# Designing a nanobody against a DUF2007 domain-containing protein

Target sequence: MEKNWVKIYTSTNYYQSEMVKQALAGQDIETVLLNKQDSSHRTFGNIEVYVHQSNFSDAIEILILNQIIL

Starting nanobody, numbered sequentially along its chain: QVQLVESGGGLVQPGGSLRLSCVASGFSFEDSEYYLMGWFRQAPGKEREGLSRIFSGDGGVTSYSDSVKGRFTISRDNAKNTVYLQMNSLKPEDTAVYYCARQEFTPGFEDDHLYWGQGTQVTVSS

The predicted pose of the binder on its target:
Amino acid sequence: MEKNWVKIYTSTNYYQSEMVKQALAGQDIETVLLNKQDSSHRTFGNIEVYVHQSNFSDAIEILILNQIIL
Amino acid sequence: QVQLVESGGGLVQPGGSLRLSCVASGFSFEDSEYYLMGWFRQAPGKEREGLSRIFSGDGGVTSYSDSVKGRFTISRDNAKNTVYLQMNSLKPEDTAVYYCARQEFTPGFEDDHLYWGQGTQVTVSS
């Protein structure tokens, strides 16, 4: 991941990270998912959601307002 | 390095109020203008519980756990580098050590920096 992208969310549950991605996409915020889970054991590792630095403030506000991060 | 110091804890009767303060000082290696401040608590024999967060951005958006929503209010005073937790309608189950936390975000693959205060005891008892 290039230095101008920021990890904004992480989860061991793929569906939770995917729902975060979709919430941000609905607000026109581009996201990148990085799946670090072991393919043979999906319960290890994280599914990380990244946004570009230029969208960071808007993305965090969306996550807070939807109570995704607490 | 960032240091967080909580104050304002103490003994209070049920139904009472307290205002906690968290003063931030020092500097971080990630000079981020965007960060989250938050309040957490830990009662004896329980896991640490997140209560509230406040974003450093101009909007100052906030979130609350269901257990404290409507009773607790997080706020900030950037000129004093201070975050507050106003606690109203306190109950015996609010008895815990309260911690301030600061989460700074790091671009790229590096993990975020998370800083904790030492905690302040709040006791709600008759």
């Amino acid at each position: 991941m290039e230095k101008n992208w920021v990890k904004i969310y992480t989860s061991t549950n793929y569906y939770q990270s995917e729902m975060v991605k979709q919430a941000l996409a609905g607000q026109d915020i581009e996201t990148v998912l990085l799946n670090k889970q072991d393919s043979s054991h999906r319960t290890f590792g994280n599914i990380e959601v990244y946004v570009h630095q230029s969208n960071f403030s808007d993305a965090i506000e969306i996550l807070i307002l939807n109570q995704i991060i607490l | 390095q960032v240091q967080l110091v909580e104050s304002g804890g103490g003994l209070v009767q049920p139904g009472g109020s307290l205002r906690l303060s968290c003063v931030a000082s020092g500097f971080s290696f990630e000079d981020s203008e965007y960060y989250l401040m938050g309040w957490f608590r830990q009662a004896p024999g329980k896991e640490r519980e997140g209560l509230s967060r406040i974003f450093s951005g101009d909007g100052g958006v906030t979130s609350y756990s269901d257990s404290v929503k409507g009773r607790f209010t997080i706020s900030r005073d950037n000129a004093k580098n201070t975050v507050y937790l106003q606690m109203n309608s306190l109950k015996p189950e609010d008895t815990a050590v309260y911690y301030c936390a600061r989460q700074e975000f790091t671009p790229g693959f590096e993990d975020d920096h998370l800083y904790w205060g030492q905690g302040t005891q709040v006791t709600v008892s008759s």

All structures and outcomes here are computed predictions, and none has been confirmed by experiment.

## The CDR3 loop and the target's N-terminus

Round 1 makes the changes F109->Y/D112->A, and the variant scores about level with the parent sequence, which is kept. In CDR3, binder F109 rests against target M1. Tyrosine preserves that contact and adds a hydrogen bond to the M1 backbone, while alanine at 112 gives up a glancing contact with target K7. Either both differences matter little, or they offset each other.

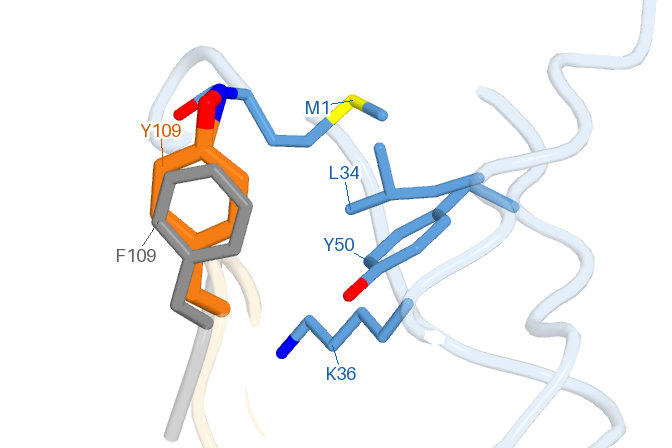
F109->Y beside target M1, L34, K36 and Y50, with the old side chain in gray, the new one in orange and target residues in blue. Only one of the repeated predictions is pictured each time, with dashes for its possible hydrogen bonds; the text follows the consensus of the predictions, so the two can differ.

## The target's helical face

In round 2, F55->Q/F105->A/F109->M lowers predicted affinity. Binder F55, in CDR2, lies across the target's helical residues F56, S57, I60, E61 and I64, and binder F105, in CDR3, also meets F56 and I60. The variant cannot be placed reliably on the target. Removing aromatic rings from this largely hydrophobic surface is a plausible cause, though no single change can be blamed.

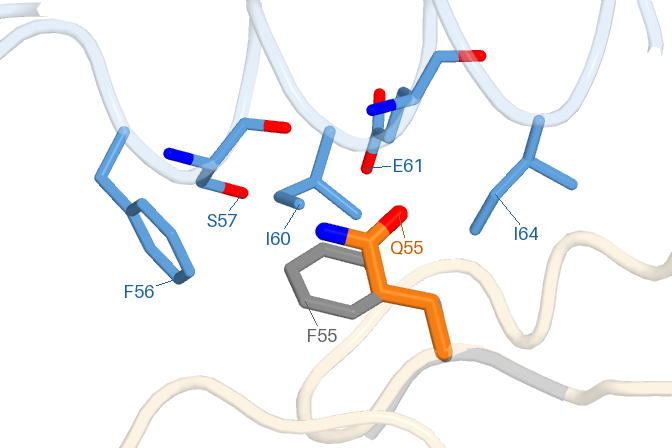
F55->Q, overlaid on the parent's pose, with target F56, S57, I60, E61 and I64.

Round 3 tries L36->D/F55->M, which scores below the parent sequence. Binder L36, in CDR1, sits against target I64 and I69, where an aspartate would bring a charge among nonpolar side chains. Methionine at 55 stays hydrophobic but trades a flat ring for a flexible chain. Either could explain why the variant's binding mode is uncertain.

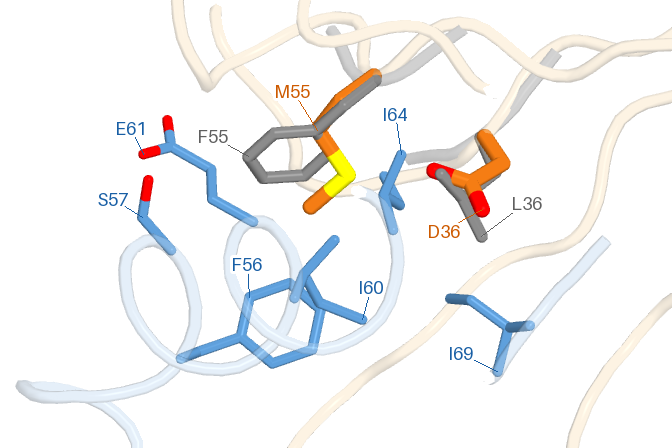
L36->D/F55->M, superimposed on the parent's pose, near target F56, I60, I64 and I69.

With Y34->L/P107->W in round 4, predicted affinity is lower. In the parent sequence, Y34 of CDR1 contacts target F56 and S57, and P107 of CDR3 fits against target V6 and Q53. No dependable arrangement emerges for the variant. Tryptophan may be too bulky for the proline's place, the loop may lose useful stiffness, or leucine may cover less of the helical face.

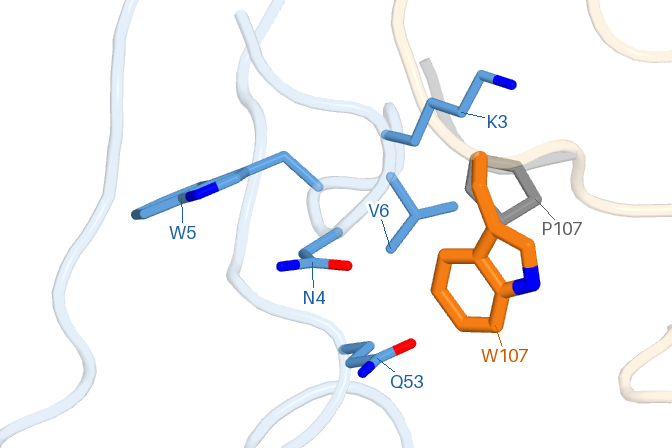
P107->W among target K3, N4, W5, V6 and Q53.

Round 5 introduces F29->S/F55->L and leaves predicted affinity essentially unchanged, so neither change is kept. Binder position 29, in CDR1, has no stable target contact in either form. L55 still reaches target F56, S57 and I60, but no longer E61 or I64. Binder L36 also loses target I64 and binder V61 loses target L65, while binder Y34 gains target Q53. A smaller hydrophobic residue at 55 thus seems tolerable in this combination.

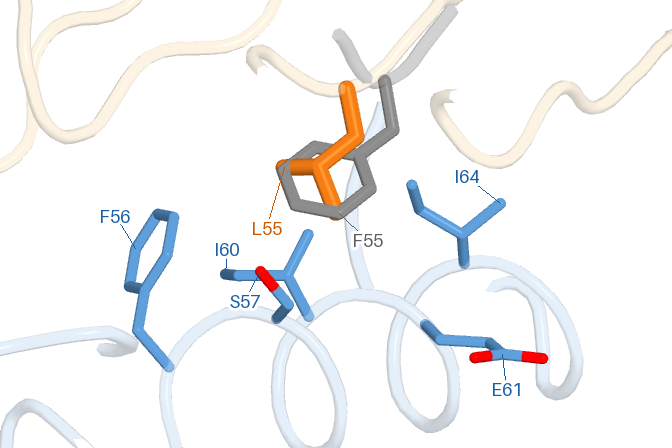
F55->L against target F56, S57, I60, E61 and I64.

The round 6 pair, F55->L/D112->E, scores below the parent sequence. Its contacts are unresolved because its placement is uncertain. Since the same leucine is tolerated in round 5, suspicion falls on the longer acidic side chain at 112, or on the absence of F29->S. Binder D112 only grazes target K7, so the parent's contacts offer little explanation.

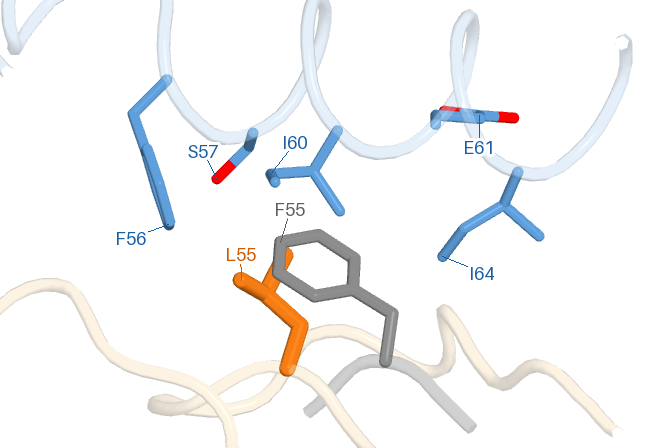
F55->L as modelled in round 6, with target F56, S57, I60, E61 and I64.

Round 7 combines L36->M/F105->E/P107->V, and predicted affinity is lower. The variant finds no well-defined position on the target. Glutamate would put a charge where binder F105 meets the nonpolar target residues F56 and I60, and valine removes the proline ring beside target V6 and Q53. As in round 2, losing F105 is a reasonable suspect, but neither round tests it alone.

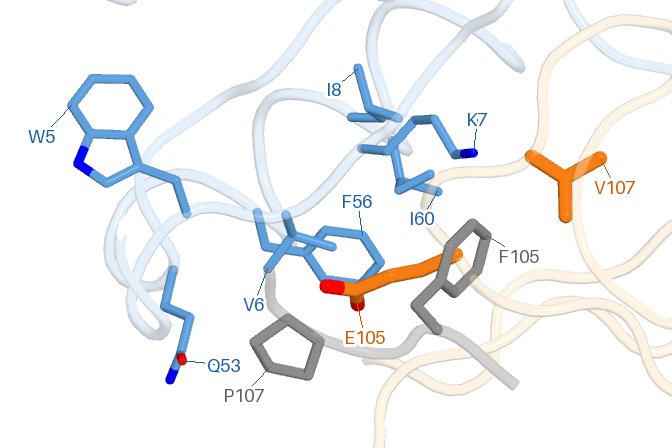
F105->E/P107->V, laid over the parent's pose, near target V6, I8, Q53, F56 and I60.

In round 8, R53->V/F55->Y scores far above the parent sequence and takes its place. Binder Y55 keeps the phenylalanine's contacts along the helical face and adds a hydrogen bond to target S57. Binder V53 touches target L70 as arginine did, but offers that leucine a small, uncharged partner. Elsewhere, binder G108 gains a backbone hydrogen bond with target K3, and binder F105 loses target I60. Both changes make chemical sense, and their contributions cannot be separated.

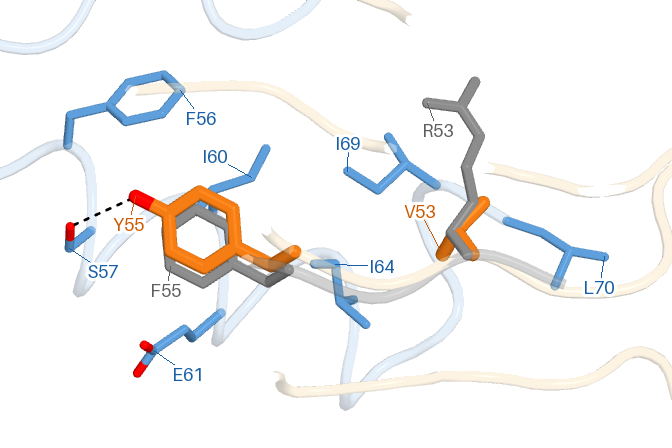
R53->V/F55->Y with target F56, S57, I60, E61, I64, I69 and L70.

## CDR2 and the surface around target E61

Round 9 adds E33->Q/G59->L; predicted affinity is higher, and the variant becomes the parent sequence. Binder position 33 makes no lasting target contact before or after, and L59 only brushes target E61, which the glycine did not. These contacts hardly account for the gain. Removing a negative charge or restricting a flexible CDR2 backbone might help indirectly.

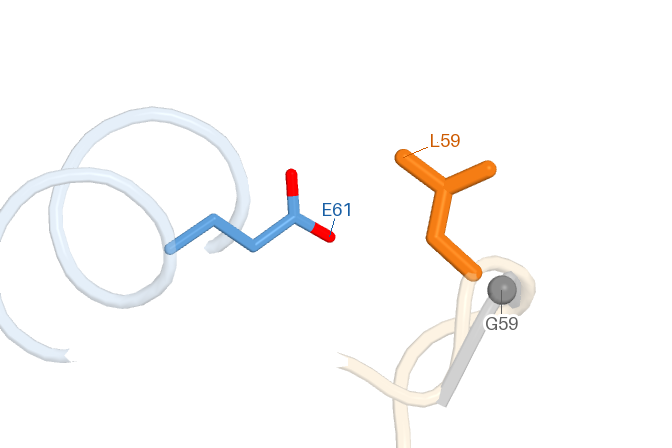
G59->L next to target E61.

L59->Y/V61->I, in round 10, gives a much lower predicted affinity. Binder V61 nestles against target E61, I64 and L65, with binder L59 at the margin of the same patch. Both replacements are larger, and the modelled complex becomes unreliable. Crowding is a possible reason: even the single extra carbon of isoleucine can matter in a close fit.

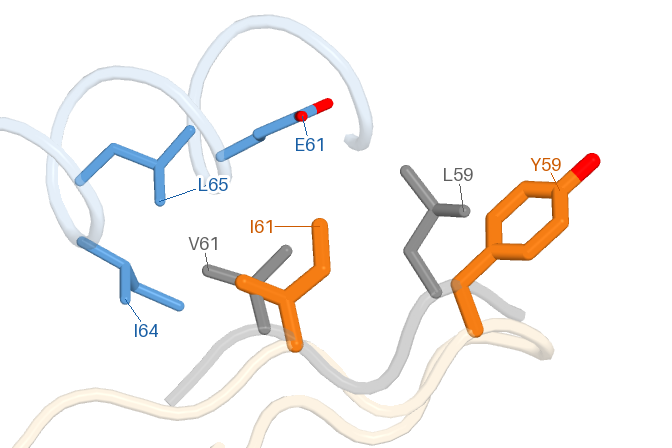
L59->Y/V61->I facing target E61, I64 and L65.

Round 11 applies V53->R/Y55->F, and the result scores far below the parent sequence. This reverses round 8, returning a long, charged side chain to the position beside target L70 and removing the hydroxyl that can bond to target S57. The variant has no trustworthy placement. Evidently Q33 and L59 cannot stand in for the binder's V53 and Y55 pair.

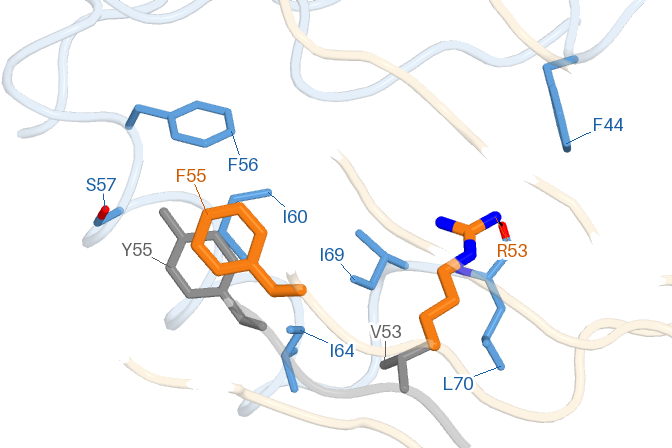
V53->R/Y55->F with target F44, F56, S57, I60, I64, I69 and L70.

## The helical face and the neighboring strand

For Y55->F/G108->S in round 12, predicted affinity is much lower. Binder F55 stays on the helical face but loses both the hydrogen bond to target S57 and the contact with target F56. Binder G108 pairs its backbone with target K3 and the strand residue W5, whereas S108 holds no steady contact. Binder P107 also leaves target V6, although binder Y34 picks up target S57. Glycine may allow a backbone shape that serine disfavors, but the missing hydroxyl at 55 could matter as well.

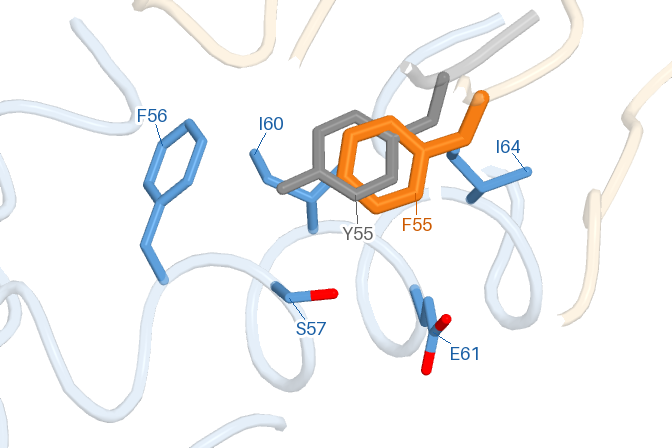
Y55->F beside target F56, S57, I60, E61 and I64.

Round 13 brings L59->K/V61->F/G108->D, which scores far below the parent sequence. Its position on the target is too uncertain to assign contacts. Phenylalanine may overfill the valine's site against target E61, I64 and L65, and aspartate may disturb the backbone pairing with target K3 and W5. Lysine could attract target E61, but any such benefit does not rescue the combination.

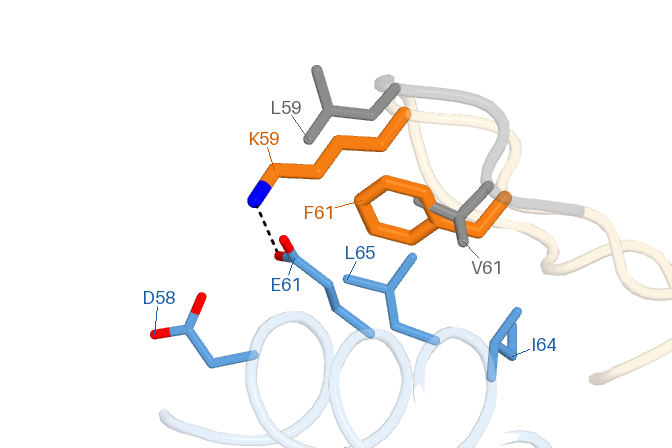
L59->K/V61->F near target D58, E61, I64 and L65.

In round 14, F29->S/F109->R/D112->N yields higher predicted affinity, and all three changes are carried forward. Where binder D112 only skims target K7, N112 forms a hydrogen bond to its backbone. Unlike a charged aspartate, asparagine can donate hydrogen bonds as well as accept them, which may suit this strand. Binder Y34 also gains packing and a hydrogen bond with target Q53. Positions 29 and 109 have no persistent target contact in either this parent or the variant, so N112 is the most visible explanation, though it is not tested alone.

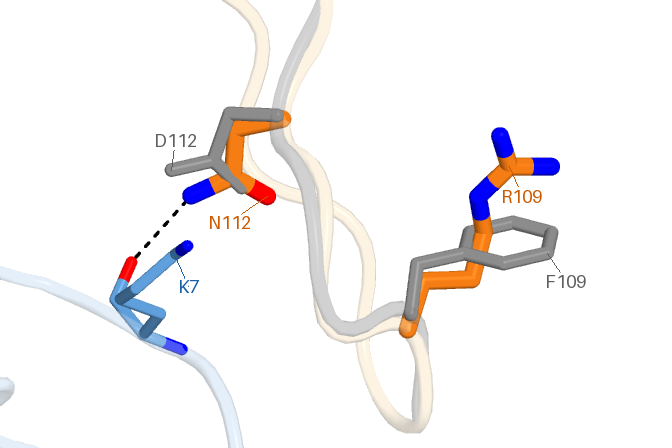
F109->R/D112->N shown with target K7.

Round 16's neighbor in sequence space aside, the parent now carries these changes into round 15, where Y55->N/E110->Y scores far below it. The nanobody adopts a different pose, in which N55 makes only faint contact with target V6, K7 and F56 instead of spanning the helical face. Binder E110 forms a backbone hydrogen bond to target K7 and a salt bridge with target K36, and Y110 keeps neither. Weakening the hold on the helical face and the strand together probably accounts for the shift.

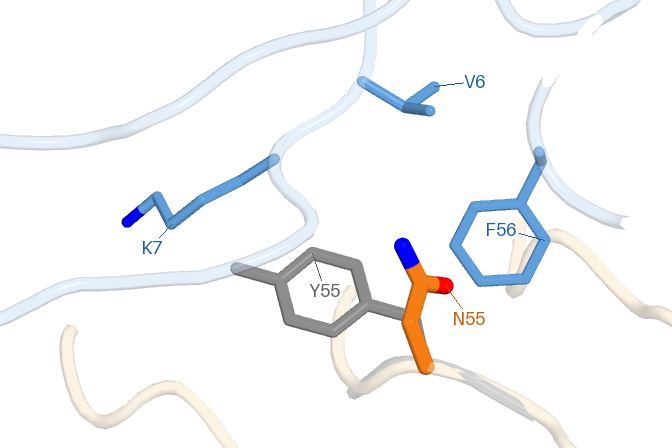
Y55->N with target V6, K7 and F56, the parent nanobody being overlaid on the variant's pose.

With L59->K/G108->I in round 16, predicted affinity is lower. Binder K59 forms a salt bridge with target E61, but I108 merely grazes target K3, and the backbone hydrogen bonds with target K3 and W5 are gone. Binder Y34 also loses its hold on target Q53. The new charge pair apparently fails to repay these losses. Every variant that replaces G108 scores below its parent, which suggests a need for glycine, although each carries other changes too.

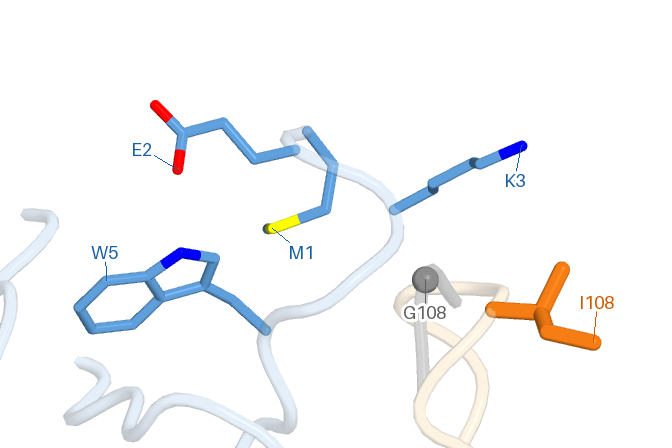
G108->I beside target M1, E2, K3 and W5.

## The interface as a whole

The best design comes from round 14. It carries F29->S/E33->Q/R53->V/F55->Y/G59->L/F109->R/D112->N, and its predicted affinity is far higher than that of the starting nanobody, with a confidently modelled interface.

Final sequence: QVQLVESGGGLVQPGGSLRLSCVASGFSSEDSQYYLMGWFRQAPGKEREGLSVIYSGDLGVTSYSDSVKGRFTISRDNAKNTVYLQMNSLKPEDTAVYYCARQEFTPGREDNHLYWGQGTQVTVSS

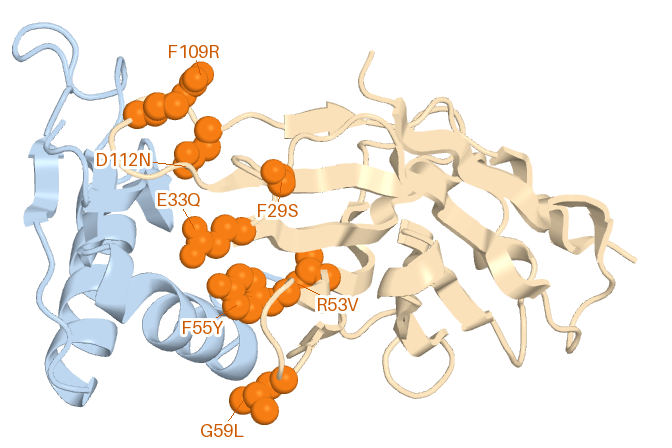
The final complex, with the target in pale blue, the nanobody in pale orange and side chains that differ from the start as orange spheres.

On the target's helical face, the predictions favor aromatic side chains flanked by compact hydrophobic ones. Binder Y55 spans target F56, I60, E61 and I64 and hydrogen-bonds to S57, and it is favored together with binder V53 against target L70. Binder Y34 covers target Q53 and F56, while binder F105 meets target I8 and F56. Binder L36 and V61 close around target I64. In the binder's framework, S63 bonds to the backbone of target I69 and L70, and Y64 makes a backbone hydrogen bond to target Q67.

Along the target's strand, the predictions favor a CDR3 that can make backbone hydrogen bonds. That means proline at 107 against target V6, glycine at 108 to pair with target K3 and W5, glutamate at 110 for target K7 and K36, and asparagine at 112 for the K7 backbone. Binder positions 29 and 109 appear more permissive.

The predictions disfavor combinations that put a side chain at binder position 108, an amide at 55, an acid at 36 or 105, or extra bulk at 61 or 107. Each of these cautions is inferred from changes made together.